Client: I want to know which surface of the target this 64-residue minibinder covers, and which swaps improve it. The target is a glutaredoxin domain-containing protein.
Target sequence: MLGFNALFFFLLIATSCSSENLSTGEDAKLYVQQHISGSDAMVFAKSYCPYCKATRSLLMQLQEESKTSWTLDIVDLDLMPEDDGPFLQMELLIATNQKTVPSIFIGGEHVGGNLELQALYNSGNLEKTLEAAAQQRRHKGVTW
Starting binder sequence: DDEDELEKEVEKLLKKAFKLINDDDEEFNPAKAKRLKRAYKKRYLGNEDDYKEFKERLKKVLEP

This is the structural model for those sequences.
Amino acid sequence: MLGFNALFFFLLIATSCSSENLSTGEDAKLYVQQHISGSDAMVFAKSYCPYCKATRSLLMQLQEESKTSWTLDIVDLDLMPEDDGPFLQMELLIATNQKTVPSIFIGGEHVGGNLELQALYNSGNLEKTLEAAAQQRRHKGVTW
Amino acid sequence: DDEDELEKEVEKLLKKAFKLINDDDEEFNPAKAKRLKRAYKKRYLGNEDDYKEFKERLKKVLEP
Repeated sequence: MLGFNALFFFLLIATSCSSENLSTGEDAKLYVQQHISGSDAMVFAKSYCPYCKATRSLLMQLQEESKTSWTLDIVDLDLMPEDDGPFLQMELLIATNQKTVPSIFIGGEHVGGNLELQALYNSGNLEKTLEAAAQQRRHKGVTW
Repeated sequence: DDEDELEKEVEKLLKKAFKLINDDDEEFNPAKAKRLKRAYKKRYLGNEDDYKEFKERLKKVLEP
């Protein structure tokens, strides 16, 4: 009974977290727009990419050390269903003129890739940018 | 005719974009490019103006 309930609950979470119909270009555009605005930091990545791993490591370290509860979302394009990853990366190319991953957004604004993120960190501006994004969302209320 | 020319141009643009986004980690895969072209064509079936707009958005990014 508990194992069956756990499987049912897990399946509900999986279907709630995954977008099943990203096989069209318009759905991919909407997906990108919604995810860019849906978290304080949004990263479109690939699970095997060294620059993506560096981005993930920096942001997770800062999130763990921060007293501010800014939100982070990371989508691994290579782990999405067969057509969704390429559709999403195509929309990212069109929207940002960036062909590579990671493609990083903070507070709805395109930062660029790992080099640009590291530059923000090294200049002392990354944490301030993340905190400003979180404060704007809290001031306007929580959105899903 | 005009529809055939639009599809050929979109296919060419999609092949170029696919190569750019899969540069270092990809075997060349023309089947994926054809799937993407078919998916975009299916999306825009009966709405040629939106398909032309998609082409122009893609062209602006890929061609100087």

Consultant: The binder is three helices laid over a largely greasy helical patch of the target: Phe87, Met90, Leu93 and Ile94. Charged residues ring that patch, among them the target's Asp27, Lys46, Asp83, Glu91 and Lys99. Both the structures and the outcomes we discuss are computed, by comparing how favorable each modelled interface looks; nothing is measured in a laboratory. The baseline is the best design so far, and a swap joins it only if the prediction improves.

Client: Trial 1 combines Ala17 to Val in helix 1, Arg43 to His in helix 2 and Arg57 to Ser in helix 3. What is the expected binding outcome relative to the baseline?

Consultant: Binding is predicted to be impaired, so the starting design stays the baseline. Val17 rests on the target's Met90 just as Ala17 does. Arg43 forms a salt bridge with the target's Asp27, while His43 only hydrogen-bonds to Glu26. Arg57 pairs with the target's Glu91 and lies on Ile94; Ser57 merely grazes Ile94. Losing two salt bridges is a plausible reason, though the three swaps are not separated.

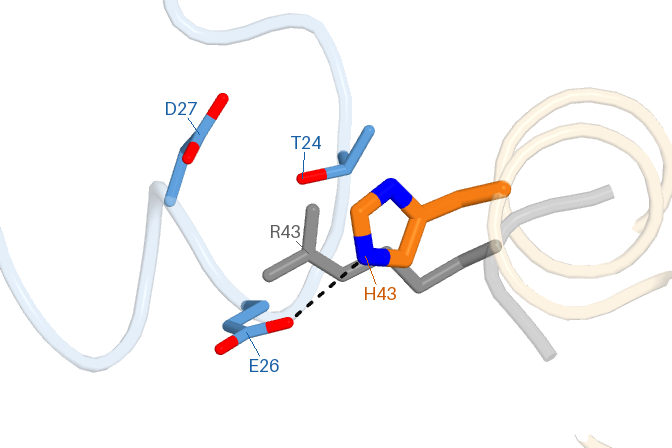
Arg43 to His beside the target's Thr24, Glu26 and Asp27, with the old side chain in gray, the new one in orange and the target's residues in blue. Dashes in these pictures mark polar contacts in a single prediction; the text goes by what most predictions agree on, which may be fewer bonds.

Client: Trial 2 pairs Leu20 to Ile in helix 1 with Lys55 to Arg in helix 3. Would you expect this to help the binder engage the target?

Consultant: Yes, it should help, and by a large predicted margin; both swaps enter the baseline. Ile20 keeps Leu20's contact with the target's Lys99, and residue 55 has no steady contact either way. Elsewhere, the binder's Phe18 gains the target's Pro86 and Phe87, and Ile21 gains Pro86, while Leu14 loses Met90 and both Leu36 and Ala39 lose Phe87. These mixed shifts don't account for so large a gain.

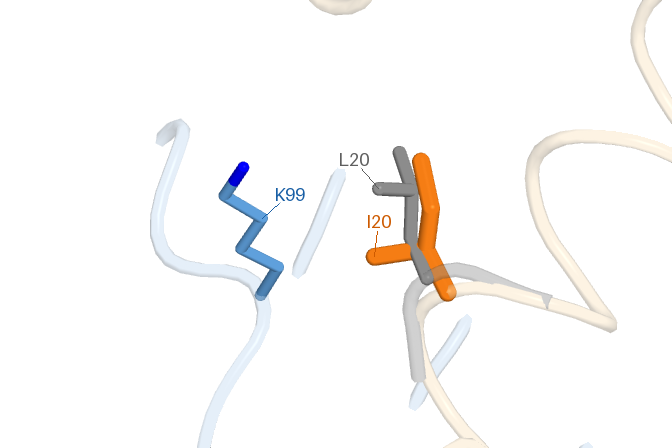
Leu20 to Ile beside the target's Lys99.

Client: Trial 3 takes Asp25 to Gln in a loop, plus Ala39 to Arg and Tyr40 to Trp in helix 2. Is that likely to be harmful to binding?

Consultant: Yes, likely very harmful, according to the prediction, so the baseline is unchanged. Gln25 settles on the target's Tyr48, which Asp25 only brushes. Arg39 gains a salt bridge with the target's Asp84, where Ala39 has only faint contacts. Trp40 stays on Phe87 and Met90 but loses Tyr40's hydrogen bond to Glu91. The binder's Phe18 and Tyr44 also come away from Phe87, and Asp24 from Lys46. The new charge pair evidently doesn't make up for the losses, but no single swap can be blamed.

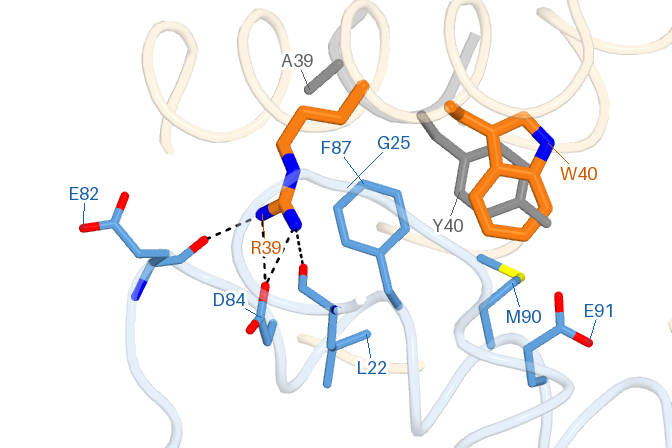
Ala39 to Arg and Tyr40 to Trp near the target's Asp84, Phe87, Met90 and Glu91.

Client: Trial 4 brings Gly46 to Pro in a loop, with Phe54 to Leu and Val61 to Ala in helix 3. What binding outcome do you expect against the baseline?

Consultant: Binding is predicted to improve, and all three swaps are carried forward. Leu54 still lies on the target's Ile94, and Ala61 still meets Leu93 and Asn97. Residue 46 touches nothing on the target before or after. The binder's Leu14 regains Met90 and the backbone of Glu63 gains a hydrogen bond to Lys99, though Ile21 loses Pro86. Perhaps the smaller side chains suit helix 3's close approach, but the trial doesn't isolate them.

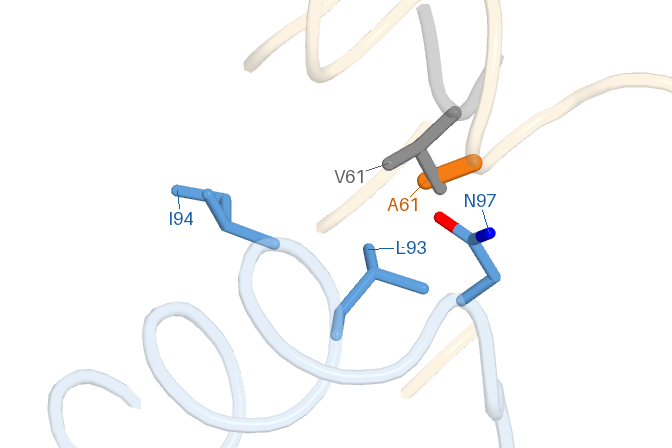
Val61 to Ala beside the target's Leu93, Ile94 and Asn97.

Client: Trial 5 swaps Tyr44 to Asn in helix 2, and Leu58 to Asn and Ala61 to Gln in helix 3. Should it help the binder engage the target?

Consultant: No, it is predicted to hinder engagement severely, and the baseline holds. Before the swaps, Tyr44 lies against the target's Thr24, Gly25, Ala28 and Phe87, Leu58 lightly touches Met90, Leu93 and Ile94, and Ala61 meets Leu93 and Asn97. Afterwards the model can't place the binder reliably, so no new contacts can be read. Three polar side chains facing a mostly nonpolar patch are a likely cause, taken together.

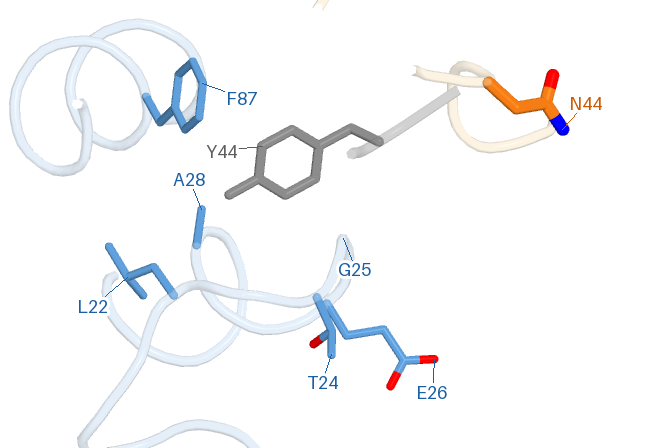
Tyr44 to Asn, laid onto the earlier design's pose, near the target's Thr24, Gly25, Ala28 and Phe87.

Client: Trial 6 joins Ile21 to Val in helix 1 with Arg35 to Phe in helix 2. Is it likely to be harmful?

Consultant: Yes, the model expects serious harm, so neither swap is kept. Val21 retains the backbone hydrogen bond to the target's Lys46 and its place on Gln89, trading Met90 for Leu93. Arg35 holds a salt bridge with the target's Asp83; Phe35 has no steady contact. The binder's Asp24 also drifts off Lys46. Phe carries no charge to pair with Asp83, which may be the main loss.

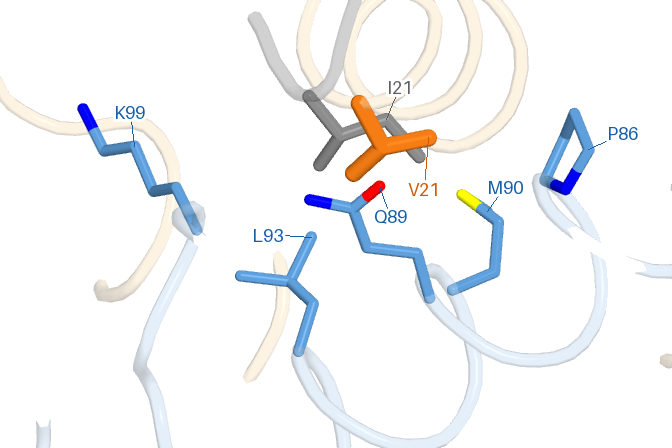
Ile21 to Val near the target's Gln89, Met90 and Leu93.

Client: Trial 7 has Leu14 to Arg in helix 1 and Arg43 to Lys in helix 2. What is the expected effect relative to the baseline?

Consultant: Binding is predicted to be strongly impaired; the baseline stays put. Arg14 remains against the target's Met90, as Leu14 was. Arg43 lies on Ser23 and Phe87; Lys43 keeps both, adds Thr24, and its side chain hydrogen-bonds to the backbone of Leu22 and Ser23. Meanwhile the binder's Asp24 loses its salt bridge with Lys46 and its hydrogen bond to Tyr48. A charged side chain is probably a poor match for greasy Met90, though the swaps are tested together.

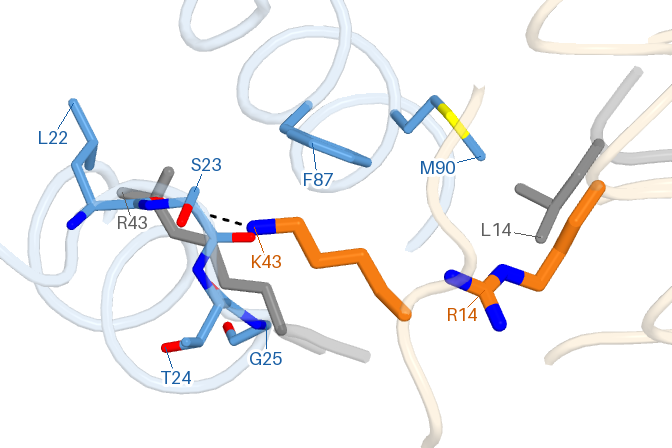
Leu14 to Arg and Arg43 to Lys, with the old binder laid onto the new pose, near the target's Leu22, Ser23, Thr24, Phe87 and Met90.

Client: Trial 8 makes three conservative swaps: Ile21 to Val in helix 1, Leu36 to Met in helix 2 and Leu54 to Ile in helix 3. Would you expect a benefit?

Consultant: No, engagement is predicted to suffer badly, and the baseline remains. Val21 keeps every contact Ile21 makes with the target's Lys46, Gln89 and Met90. Met36 keeps Asp83 and Pro86 and adds Phe87. Ile54, however, loses Leu54's hold on Ile94. The binder's Phe18 and Tyr44 leave Phe87, and Asp24 loses its hydrogen bond to Tyr48. The differently branched Ile may fit less well at 54, but that is only one candidate.

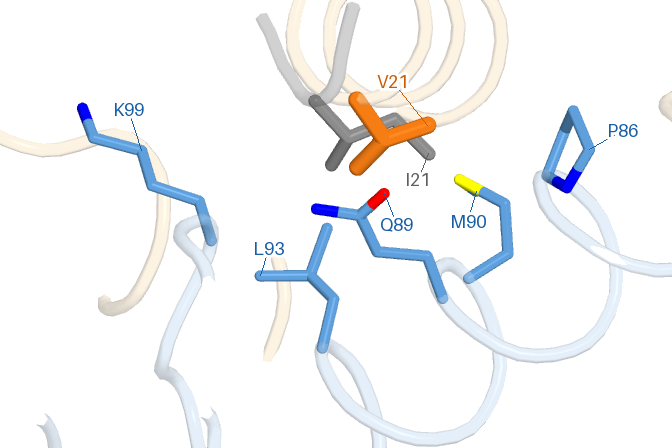
Ile21 to Val near the target's Gln89, Met90 and Leu93.

Client: Trial 9 puts Glu26 to Pro in the loop before helix 2 and Lys37 to Met within that helix. Is this likely to be harmful to binding?

Consultant: No, it is likely beneficial by prediction, and both swaps join the baseline. Neither position has a steady target contact before or after, and no other contact changes are noted. The interface therefore doesn't explain the gain. Proline does restrict a backbone, so a steadier loop is possible, but this remains a guess.

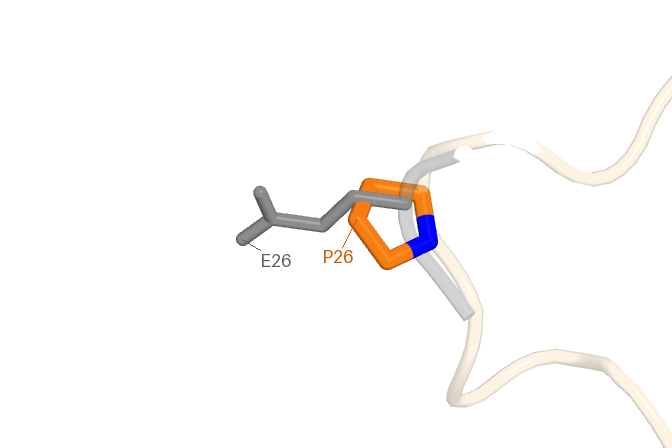
Glu26 to Pro, with no target residue close enough to be drawn.

Client: Trial 10 enlarges two helix 1 residues, Leu14 to Phe and Ala17 to Met. What outcome do you expect relative to the baseline?

Consultant: A large predicted loss of binding, so the baseline keeps Leu14 and Ala17. Phe14 still lies on the target's Met90, and Met17 touches both Met90 and Leu93, where Ala17 meets Met90 alone. The binder's Arg57 gains a salt bridge with Glu91. Against that, Tyr40 loses its hydrogen bond to Glu91, Leu54 leaves Ile94 and Asp24 leaves Lys46. The added bulk may crowd this face and disturb its neighbours.

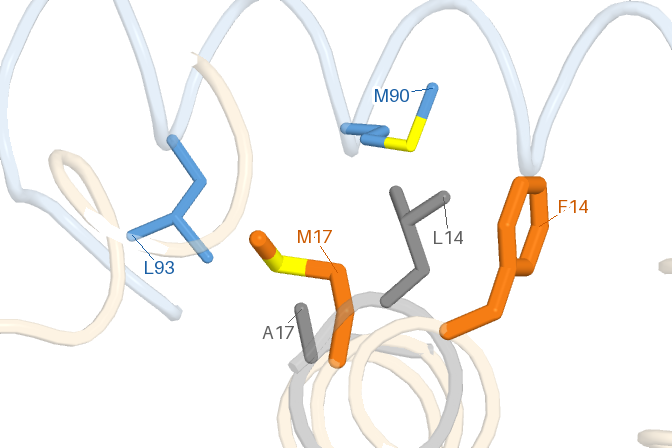
Leu14 to Phe and Ala17 to Met near the target's Met90 and Leu93.

Client: Trial 11 takes Tyr44 to Asn in helix 2 and Arg57 to Lys in helix 3. Should that help engagement?

Consultant: No, engagement seems unaffected in the prediction, and the baseline is retained. Tyr44 covers the target's Asp27, Ala28 and Phe87; Asn44 instead rests on Gly25 and its side chain hydrogen-bonds to that residue's backbone. Arg57's side chain hydrogen-bonds to the backbone of Ile94. Lys57 loses that bond and sits near the like-charged Lys29, yet still lies on Ile94. Keeping that last contact may be enough at 57.

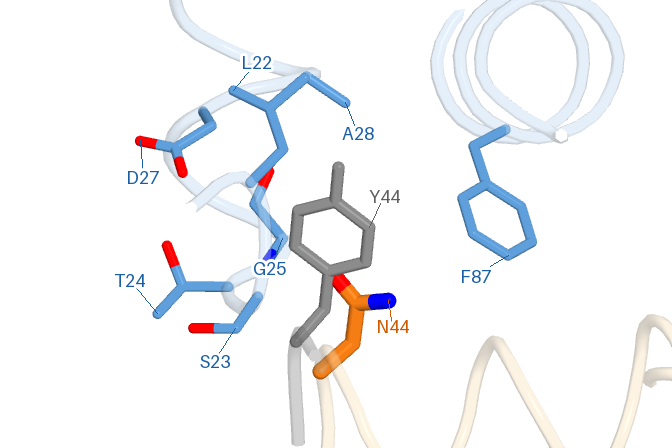
Tyr44 to Asn near the target's Gly25, Asp27, Ala28 and Phe87.

Client: Trial 12 keeps Tyr44 and tries Tyr40 to Trp in helix 2 with Arg57 to Lys in helix 3. Is that likely to be harmful?

Consultant: No, likely neutral, as modelled, so the baseline doesn't move. Tyr40 touches the target's Phe87 and Met90 and hydrogen-bonds to Glu91; Trp40 retains only Phe87. Lys57 again stays on Ile94 without Arg57's hydrogen bond. An aromatic side chain over Phe87 may be what matters most at 40.

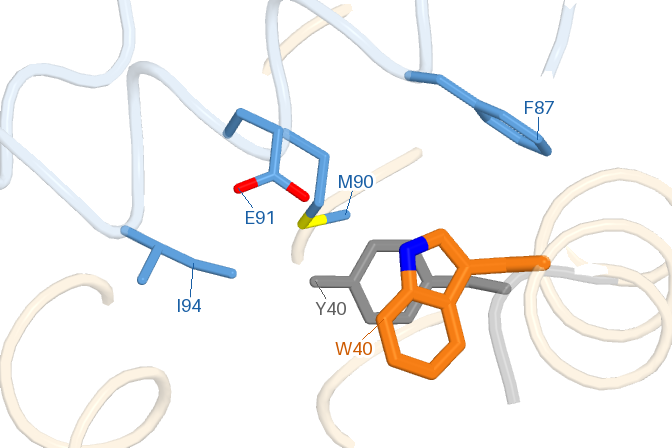
Tyr40 to Trp near the target's Phe87, Met90 and Glu91.

Client: Trial 13 combines Phe28 to Ala in a loop with Lys32 to Met and Tyr44 to Asn in helix 2. What is the expected outcome?

Consultant: Binding is predicted to be far weaker than the baseline, which stands. Residue 28 has no steady target contact in either form. Met32 gains the target's Asp83 and Pro86, where Lys32 touches nothing. Asn44 loses all of Tyr44's contacts, and the binder's Asp24 loses Lys46 and Tyr48. Since Asn44 is tolerated in trial 11, the other two swaps are suspects; large, nonpolar Phe28 may matter to the binder's own fold.

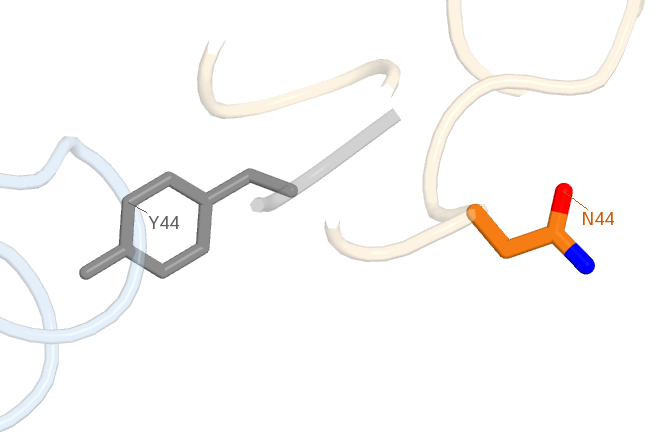
Tyr44 to Asn, with the old binder laid onto the new pose and no target residue close enough to be drawn.

Client: Trial 14 swaps Phe18 to Met in helix 1, Asp24 to Ser in a loop and Tyr44 to Leu in helix 2. Would you expect it to help?

Consultant: No, it should hinder engagement greatly, by prediction, and the baseline is kept. Phe18 spans the target's Pro86, Phe87 and Met90; Met18 keeps only Met90. Asp24 has a salt bridge with Lys46 and a hydrogen bond to Tyr48, while Ser24 barely reaches Tyr48. Leu44 has none of Tyr44's contacts. The binder's Ala39 does gain Phe87. Uncharged Ser can't pair with Lys46, a likely contributor among the three.

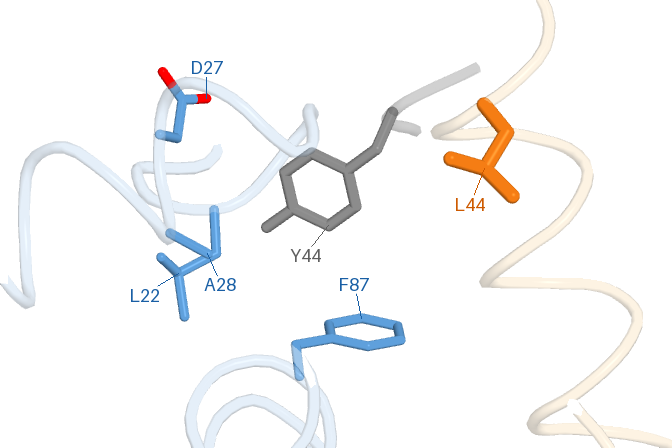
Tyr44 to Leu near the target's Asp27, Ala28 and Phe87.

Client: Trial 15 changes two helix 2 residues, Arg35 to Lys and Tyr40 to Ile. Is it likely to be harmful to binding?

Consultant: Yes, the computed harm is large, and the baseline is unchanged. Lys35 keeps the positive charge but loses the salt bridge with the target's Asp83. Ile40 still covers Phe87 and Met90 but can't hydrogen-bond to Glu91. Leu58 gains Ile94, while Leu54 and the side-chain hydrogen bond of Arg57 are lost there, and Phe18 leaves Phe87. The lost salt bridge is a reasonable suspect, as is the missing aromatic ring at 40.

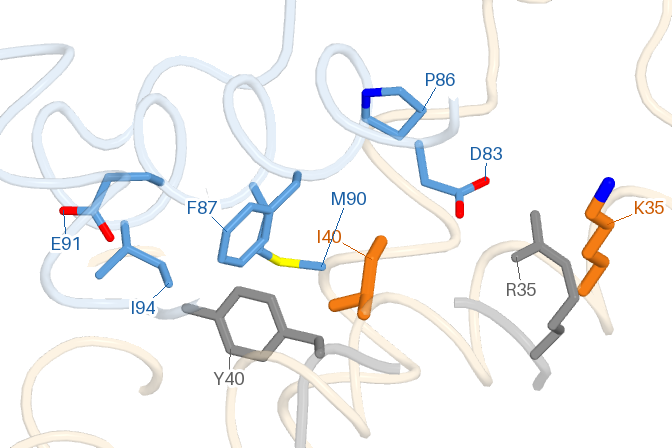
Arg35 to Lys and Tyr40 to Ile near the target's Asp83, Phe87, Met90 and Glu91.

Client: Trial 16 takes Phe18 to Asn in helix 1 and Glu63 to Gln in the tail. How should binding compare with the baseline?

Consultant: It is predicted to be comparable, so the baseline stays. Asn18 gives up Phe18's hold on the target's Pro86 and Phe87 and only skims Met90. Residue 63 loses its backbone hydrogen bond to Lys99. Tyr40 loses Glu91 but gains Pro86, and Asp24 loses Tyr48. Arg43 gains Ser23 and a side-chain hydrogen bond to the backbone of Leu22. These gains may offset the losses.

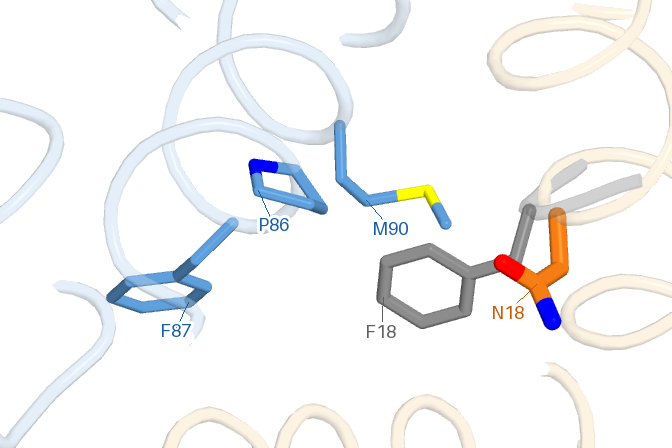
Phe18 to Asn near the target's Pro86, Phe87 and Met90.

Client: Trial 17 has Asp25 to Gln in a loop, Ala39 to Lys in helix 2 and Arg57 to Lys in helix 3. Should it help the binder engage?

Consultant: No, the predicted engagement is about the same, and the baseline continues. Gln25 only skims the target's Lys46 and Tyr48. Lys39 forms a salt bridge with Asp83, which Ala39 can't. Lys57 stays on Ile94, near Lys29, without Arg57's hydrogen bond. The binder's Leu36 gains Phe87 and Lys60 gains Asn97. The new charge pair may balance what is lost at 57.

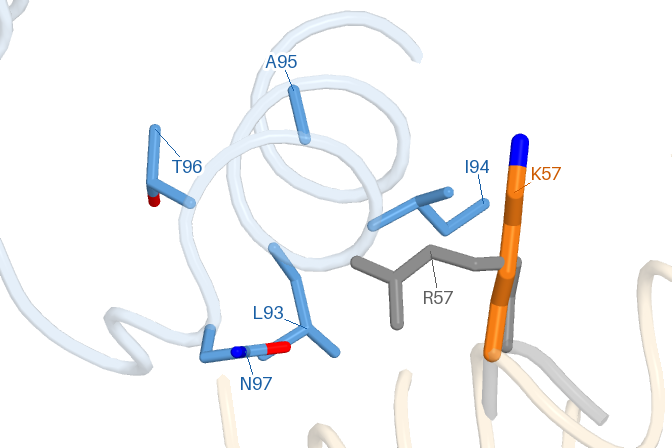
Arg57 to Lys near the target's Leu93, Ile94 and Asn97.

Client: Trial 18 puts together Leu6 to Val in helix 1 with Tyr40 to Trp and Tyr44 to Asn in helix 2. Is it likely to be harmful?

Consultant: No, likely neutral in the model's view; the baseline is kept. Residue 6 touches nothing on the target in either form. Trp40 holds Phe87 but loses Met90 and the bond to Glu91, and Asn44 only brushes Gly25 and Glu91. The binder's Leu36 gains Phe87, and Arg43 gains hydrogen bonds to the backbones of Leu22 and Gly25. Those additions may compensate.

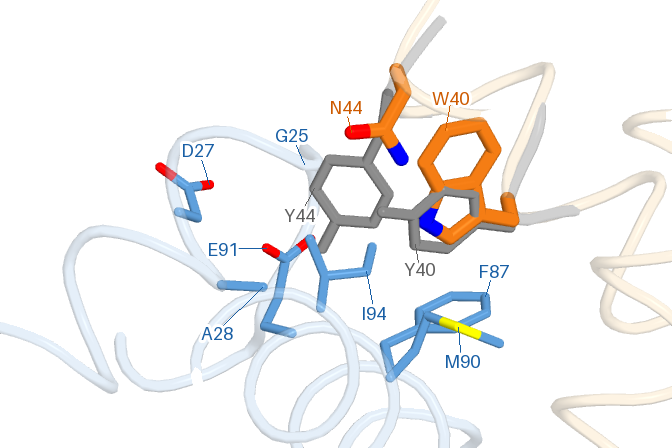
Tyr40 to Trp and Tyr44 to Asn near the target's Gly25, Ala28, Phe87, Met90 and Glu91.

Client: Trial 19 tries Asn22 to Ile in helix 1, Ala39 to Lys in helix 2 and Arg57 to Lys in helix 3. What is the expected outcome?

Consultant: Binding is predicted to be comparable, so the baseline stands. Asn22 barely meets the target's Lys46, and Ile22 has no steady contact. Lys39 again pairs with Asp83 and also lies on Phe87. Lys57 keeps Ile94 but not the hydrogen bond, and Ile21 gains Pro86. As in trial 17, the charge pair at 39 may offset the loss at 57.

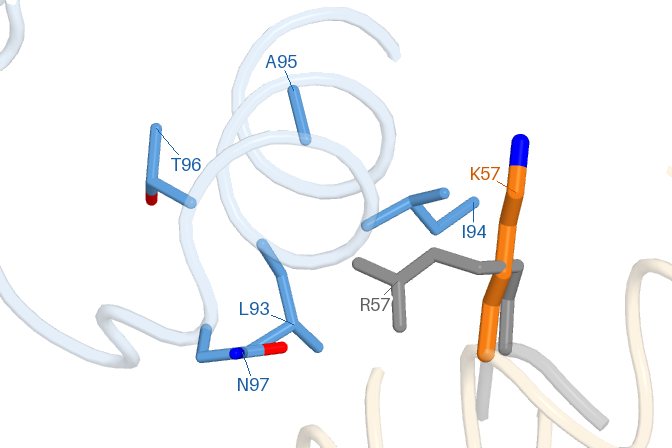
Arg57 to Lys near the target's Leu93, Ile94 and Asn97.

Client: Which design is the overall best, then?

Consultant: The baseline set in trial 9, predicted to be far better than the start. It carries Leu20 to Ile, Glu26 to Pro, Lys37 to Met, Gly46 to Pro, Phe54 to Leu, Lys55 to Arg and Val61 to Ala.
Final binder sequence: DDEDELEKEVEKLLKKAFKIINDDDPEFNPAKAKRLMRAYKKRYLPNEDDYKELRERLKKALEP

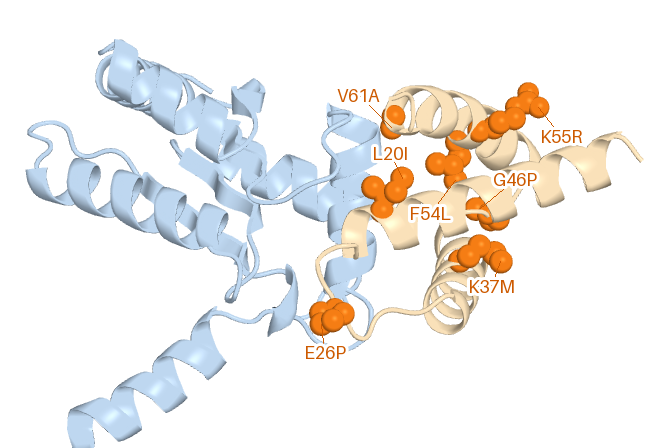
The whole final complex, with the target in pale blue, the binder in pale orange and the side chains that differ from the start as orange spheres.

Client: So what does this target want from a binder?

Consultant: The predictions favor a snug, nonpolar face with charges placed at its rim. On helix 1, Leu14 and small Ala17 suit the target's Met90; bulkier or charged replacements appear only in losing trials, always with company. Leu54 and Ala61 suit Ile94 and Leu93, and polar Gln61 belongs to a trial that fails badly.

At the rim, keep Arg35 for Asp83: both replacements lose that salt bridge and fare far worse, though each has a partner swap. Asp24 is the natural match for Lys46.

Other positions are more forgiving. Residue 40 seems to want an aromatic over Phe87, since Trp is neutral in two trials, though not alongside Arg39. Lys is tolerated at 57 and, beside it, at 39. Asn is tolerated at 44 in two trials and at 18 in one.

Avoid extra bulk on helix 1, buried polar groups and unpaired rim charges. And don't judge by contacts alone: several swaps that gain them still lose, and some of the helpful ones never touch the target.